User: An arginine on a helix of my target, a bacterial methylated-DNA--protein-cysteine methyltransferase, faces a 63-residue minibinder.

Target: MKYWEVYESKIGPLTIICDDEALLSIDFGRTEPEHATKKRTELMNRICVQVEEYLSGERRVFDLPLKPEGTEFQRKVWNALLTIPYGETKSYKDIAVQIENPKGCRAVGMANNRNPIPIIIPCHRVIGANGSMVGYGGGLDIKVKLLELEG

Starting binder: MKMLPRDASMAELRAGILELHRRLYEQTGDPKWARMAREFEQDDEDASSLYDYYEALWQEYQR

Predicted structure:
Amino acid sequence: MKYWEVYESKIGPLTIICDDEALLSIDFGRTEPEHATKKRTELMNRICVQVEEYLSGERRVFDLPLKPEGTEFQRKVWNALLTIPYGETKSYKDIAVQIENPKGCRAVGMANNRNPIPIIIPCHRVIGANGSMVGYGGGLDIKVKLLELEG
Amino acid sequence: MKMLPRDASMAELRAGILELHRRLYEQTGDPKWARMAREFEQDDEDASSLYDYYEALWQEYQR
């Protein structure tokens, strides 16, 4: 069973979707997820506390169970994103090399853009020729804020 | 339009990728899809990377 709730964060409302075991996704803004019940669970309380600590500059590493849904390739990319330390950045090429698909930068960019759990899976830590290879706009204000926070 | 199989040839995958960019541009009106198609045509990719990119574009088109 899936649950959702809106968290009023420093960077605006976040809609958090989880099941009984793990965080599934975070949407920017107020969304009304289909096939989910509005309910604040103990897991959501943990998520909100850790996100608040991160946004306040008090947390650098998340300790939360994650279950991002996607293709095998997408999950490889998202797992590689999780290895980028706080305050560091990687290029799309770096990630492509790391997942042993060095010519796959375009697909990496697409997967990065489809990250269902932003902030916690750190897609904002991937930089480079974003405008030329991925060209995807949207969310740049948040990306800049998160990178500035991490310093 | 039907999804190409994983064992499609590189020529079939490249043609499919370009067609998906064209359809995404038609569907959305966003010129980034045309720009990305031009950038793609300049790149040298192996079969594994082509399918991963094709699959990602297919998912965008199905949304």

How do they meet?

Expert: That arginine, the target's Arg106, meets an acidic binder loop, while binder helix 3 runs past the target's Asn101, Phe73, Met110 and Arg114. All structures and binding changes here are computed, with nothing measured at the bench.

User: The binder's loop residue Glu45 forms a salt bridge with Arg106. Would Glu45Leu tighten or loosen the grip?

Expert: Tighten it, in the prediction, so this design becomes the running best. Leu45 only grazes target Lys103, but binder Glu39 now pairs with Arg106, while Phe40 loses contact there. Binder Asp44 gains a backbone hydrogen bond with Lys103, and Glu55 reaches target Thr71. Thinning the crowded acids may let the rest settle better.

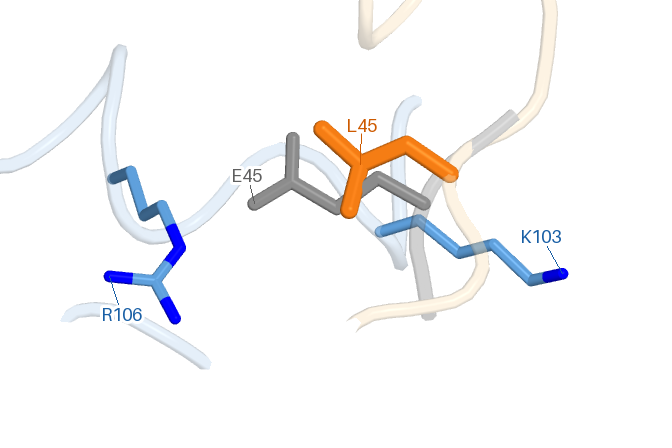
Glu45Leu near target Lys103 and Arg106, with the old side chain gray, the new one orange and target residues blue. The close-ups each come from a single predicted structure, whose polar contacts are dashed; the text follows the consensus of the predictions, so the two can differ.

User: Tyr53, in helix 3, lies against target Arg106 and Met110. Does Tyr53Glu bind more poorly, as my colleague thinks?

Expert: Yes, predicted binding is far weaker. Glu53 makes a salt bridge to Arg106 but leaves Met110, and binder Glu39 loses its bonds to Arg106. A charge pair apparently cannot replace the ring's broad packing.

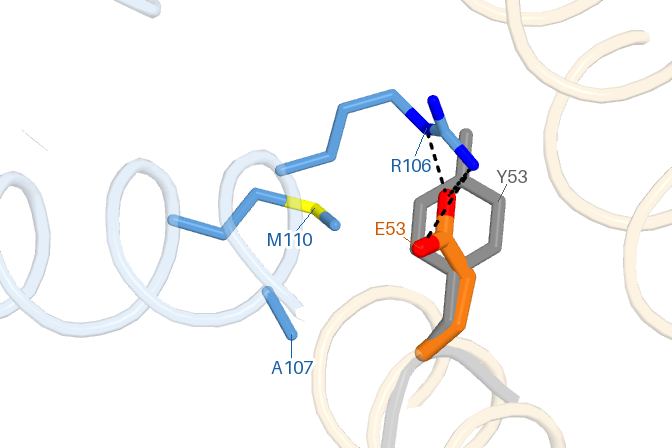
Tyr53Glu with target Arg106, Ala107 and Met110.

User: Glu55, in the same helix, rests on target Thr71. Is Glu55Gln a help, a hindrance or neither?

Expert: A large hindrance, as modelled. Gln55 only brushes Thr71, although binder Gln59 gains a hydrogen bond to target Gln74. Since the shape hardly changes, the lost charge may be responsible.

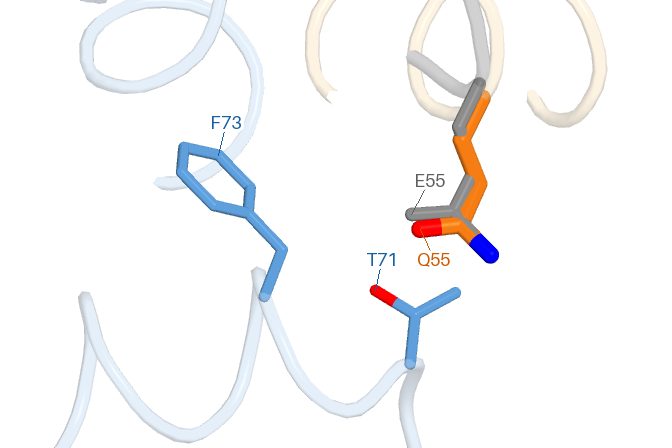
Glu55Gln beside target Thr71 and Phe73.

User: Arg35, in helix 2, has no lasting target contact. Would Arg35Pro strengthen or weaken the hold?

Expert: Weaken it greatly, by prediction. Pro35 makes no lasting contact either. Binder Phe40 regains target Arg106, but Glu39 loses its backbone hydrogen bond there. Proline lacks the amide hydrogen a helix needs and probably distorts this one.

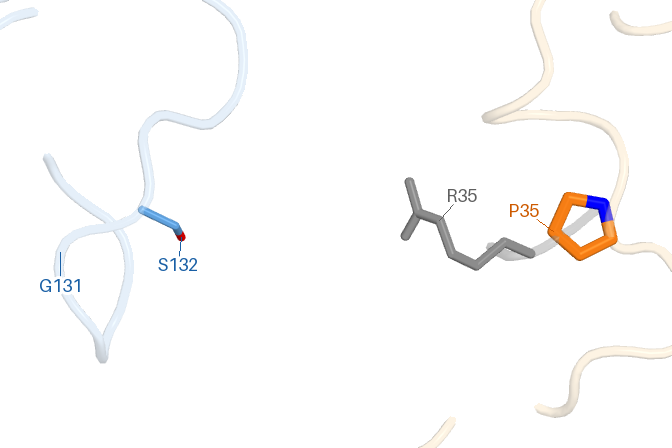
Arg35Pro with target Gly131 and Ser132.

User: Leu45 and Asp46 both graze target Lys103. My colleague expects Leu45Glu plus Asp46Thr to bind less well. Is that so?

Expert: Yes, computed binding drops. Glu45 recovers its bridge to target Arg106 and Thr46 leans on Lys103, but hydrogen bonds from binder Asp44 to Lys103 and from Ser49 to target Asn101 disappear. Undoing the earlier gain plausibly contributes, though this pair cannot apportion the blame.

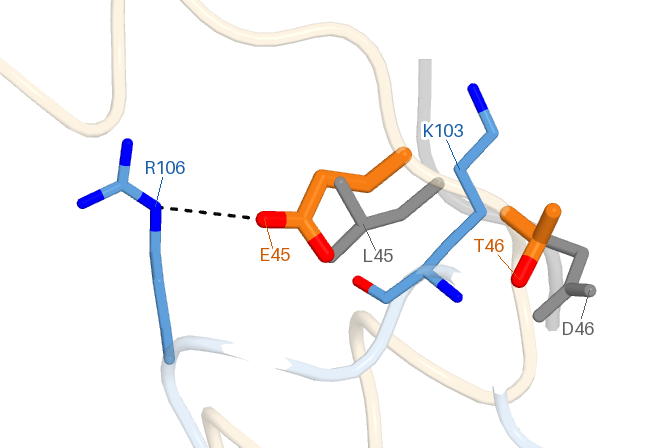
Leu45Glu and Asp46Thr near target Lys103 and Arg106.

User: Asp52, in helix 3, touches target Phe73 and hydrogen-bonds to target Asn101. What is your verdict on Asp52Asn?

Expert: A predicted help, and it joins Leu45 in the running best. Asn52 stays against Phe73 and gives up the Asn101 bond, which binder Ser48 takes over. A neutral side chain is probably easier to bury beside an aromatic ring.

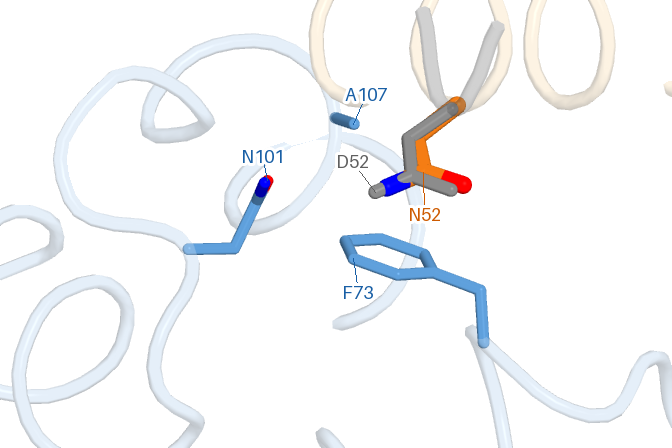
Asp52Asn with target Phe73, Asn101 and Ala107.

User: The loop's Asp43 forms a salt bridge with target Arg106. Would Asp43Gln tighten or loosen the grip?

Expert: Loosen it, as computed. Gln43 finds no stable partner, and binder Glu39 loses its backbone bond with Arg106. New packing, of Met36 against target Arg106 and Leu45 against target Lys103, seems too little to repay the lost charge pair.

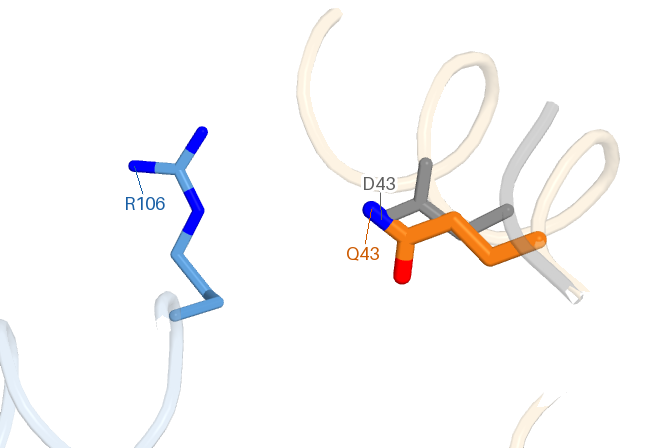
Asp43Gln beside target Arg106.

User: Glu55 still rests on target Thr71. With Asn52 now in place, is my colleague right that Glu55Gln binds more poorly?

Expert: Yes, it is predicted to be weaker here too. Gln55 keeps the Thr71 contact, while binder Ser48 loses its bond to target Asn101. Touching Thr71 is apparently not enough, which again suggests charge.

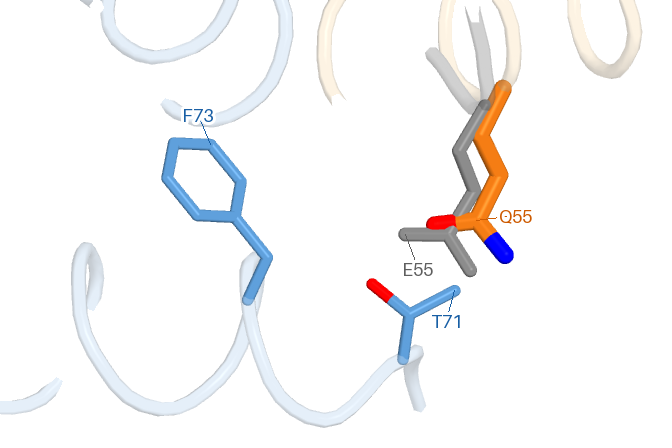
Glu55Gln in the Asn52 design, with target Thr71 and Phe73.

User: Asn52 sits against target Phe73, and Tyr54 has no regular target contact. Do Asn52Phe and Tyr54His together help or hinder?

Expert: They help in the prediction, and both enter the running best. Phe52 lies against Phe73, while His54 stays clear of the target. Packing between aromatic rings is an appealing explanation, but neither substitution is tested alone, so the credit belongs to the pair.

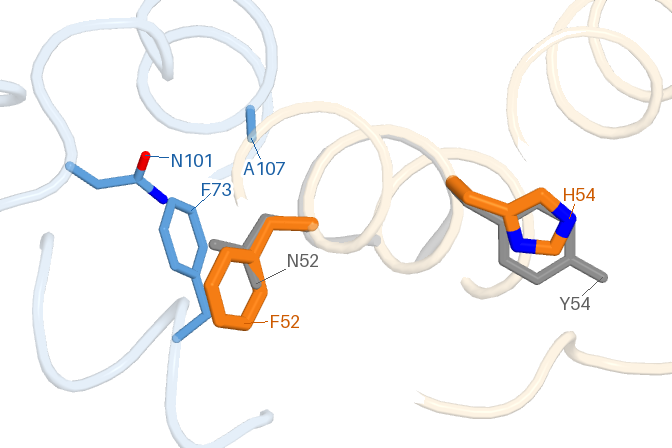
Asn52Phe and Tyr54His with target Phe73, Asn101 and Ala107.

User: Would Glu55Arg, at the contact with target Thr71, firm up or relax the hold?

Expert: Relax it drastically: the prediction gives no reliable bound arrangement, so new contacts cannot be read. Reversing the charge may be unfavorable near a target site rich in lysine and arginine.

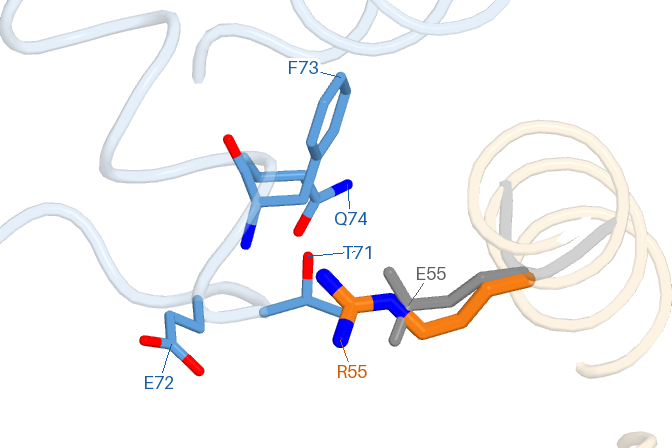
Glu55Arg laid onto the earlier design's pose, with target Thr71, Glu72, Phe73 and Gln74.

User: Asp46 now leans on target Lys103. My colleague suspects Asp46Leu weakens binding. Do you agree?

Expert: Yes, the expected loss is large. Leu46 keeps no steady contact, and the binder loses hydrogen bonds from Ser48 to target Asn101 and from Ser49 to target Gly104's backbone. Aspartate may both complement the lysine and organize the start of helix 3.

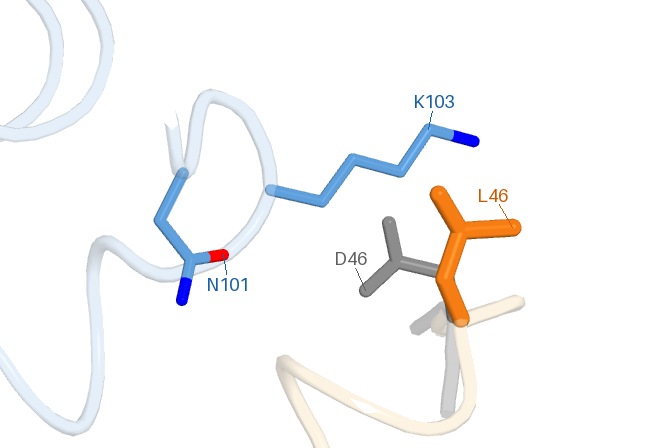
Asp46Leu near target Asn101 and Lys103.

User: Glu60, in helix 3, touches target Met110 and forms a salt bridge with target Arg114. How do you judge Glu60Gln?

Expert: A hindrance to modelled binding. Gln60 retains the packing but loses the bridge, which suggests the charge pair itself matters.

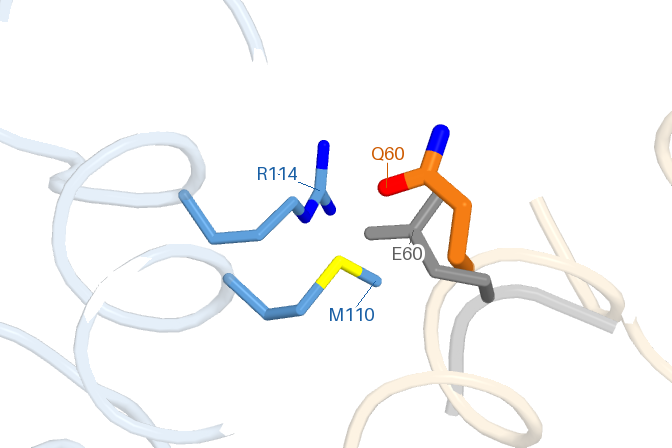
Glu60Gln with target Met110 and Arg114.

User: Leu50, in helix 3, has no persistent target contact. Would Leu50Pro tighten or loosen the grip?

Expert: Loosen it severely, by prediction, leaving the binder's placement uncertain. Proline probably disrupts the helix that carries most of the interface.

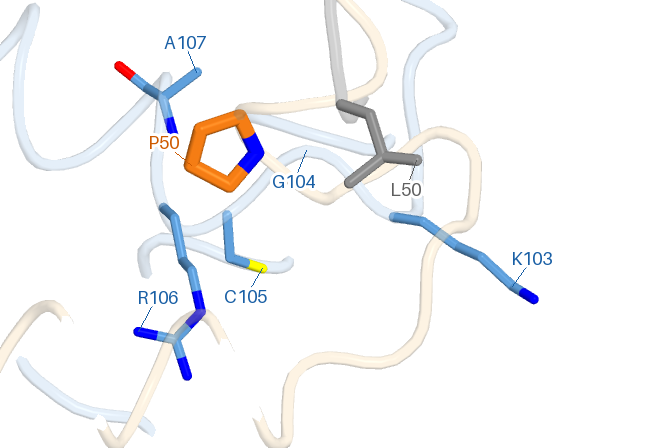
Leu50Pro overlaid on the earlier pose, with target Lys103, Gly104, Cys105, Arg106 and Ala107.

User: Back at Glu55, against target Thr71, my colleague thinks Glu55Lys binds more poorly. Is that true?

Expert: Yes, far more poorly as computed, with no dependable docking. Glutamine, arginine and lysine all trail glutamate, implying a preference for negative charge, although no salt bridge from Glu55 appears to explain it.

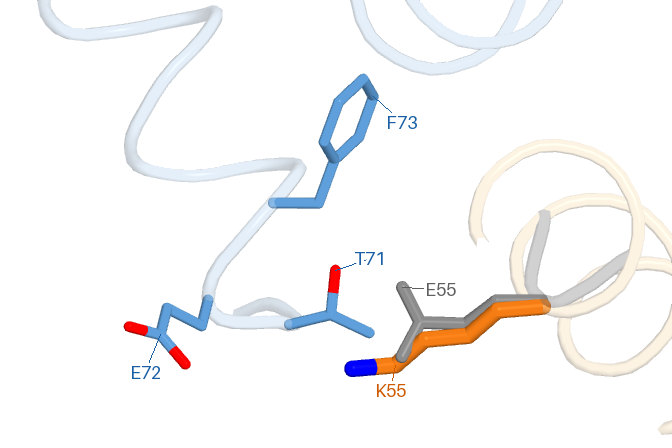
Glu55Lys placed on the earlier pose, with target Thr71, Glu72 and Phe73.

User: Ala56 nestles against target Met110. Is Ala56Thr a help, a hindrance or neither?

Expert: A major predicted hindrance. Thr56 still touches Met110, so the contacts do not explain it. Branched threonine may fit awkwardly, and it favors helices less than alanine does.

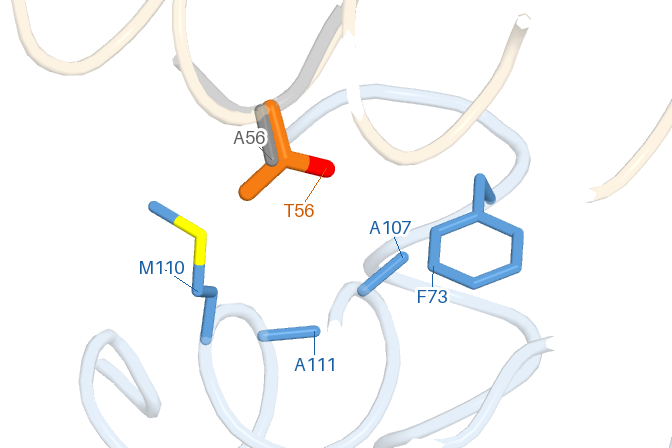
Ala56Thr among target Phe73, Ala107, Met110 and Ala111.

User: Ser49 hydrogen-bonds to the target's Asn101 and the backbone of its Lys103 and Gly104. The binder's terminal Arg63 lies against target Arg114, a like charge. Would Ser49Arg with Arg63Trp strengthen or weaken the hold?

Expert: Weaken it sharply, in the prediction, and no trustworthy complex emerges. Arginine may be too bulky for serine's niche, but the tryptophan could also be at fault.

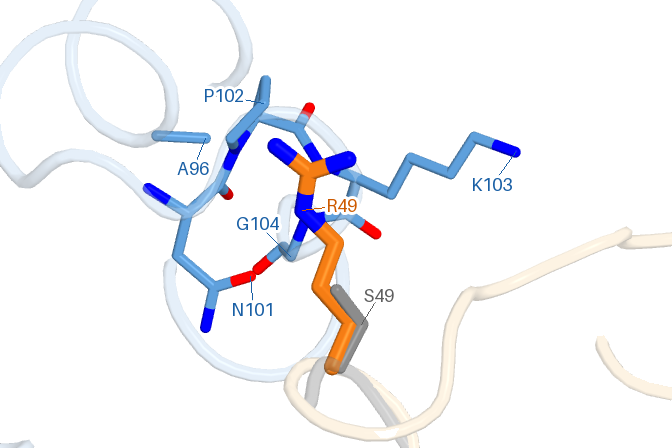
Ser49Arg superimposed on the earlier pose, with target Ala96, Asn101, Pro102, Lys103 and Gly104.

User: Asp43Gln with Ser49His changes that same serine and the acid bridging to target Arg106. Is my colleague right to expect poorer binding?

Expert: Yes, modelled binding is much poorer, without a clear bound position. Asp43Gln was already unfavorable alone in an earlier design. Histidine may add crowding against the target's loop, though its effect is not isolated.

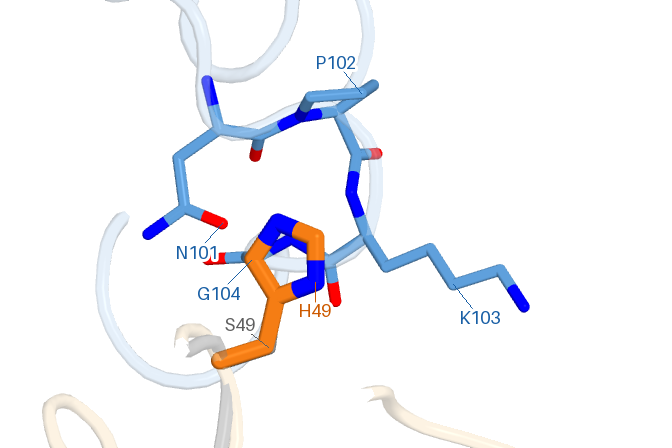
Ser49His set on the earlier pose, with target Asn101, Pro102, Lys103 and Gly104.

User: Which design is best overall, and what does this target want?

Expert: The design carrying Glu45Leu, Asp52Phe and Tyr54His, which is predicted to bind far better than the start, with a confidently modelled interface.

Its sequence: MKMLPRDASMAELRAGILELHRRLYEQTGDPKWARMAREFEQDDLDASSLYFYHEALWQEYQR

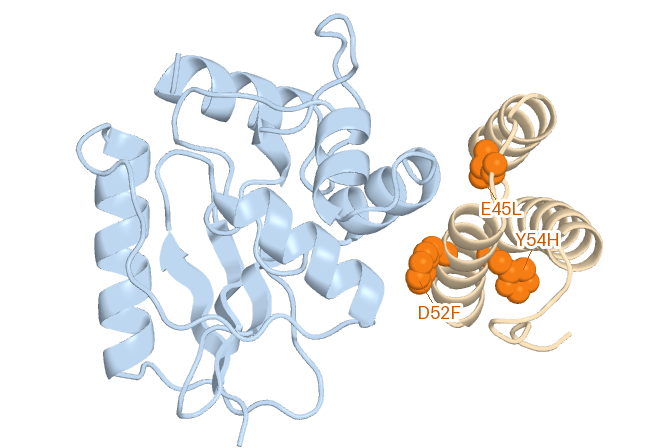
The final complex, with the target pale blue, the binder pale orange and side chains that differ from the start as orange spheres.

The predictions favor a nonpolar center edged with well-placed acids. The binder's Trp33, Tyr53, Ala56 and Leu57 surround target Met110, with an aromatic ring preferred at 53 and a small side chain at 56. Binder position 52 does better uncharged beside target Phe73, and best as phenylalanine accompanied by His54.

Around that center, the favored acids are Asp43 for target Arg106, Asp46 for target Lys103, Glu60 for target Arg114 and Glu55 by target Thr71. More acid is not always better, since binder position 45 prefers leucine. The binder's Ser48 and Ser49 supply hydrogen bonds to the target's Asn101 loop, and 49 probably needs to stay small, though that evidence comes only from paired substitutions.

The predictions argue against removing those four acids, placing a positive charge at 55, or putting proline in helix 2 or 3, even at positions that do not touch the target.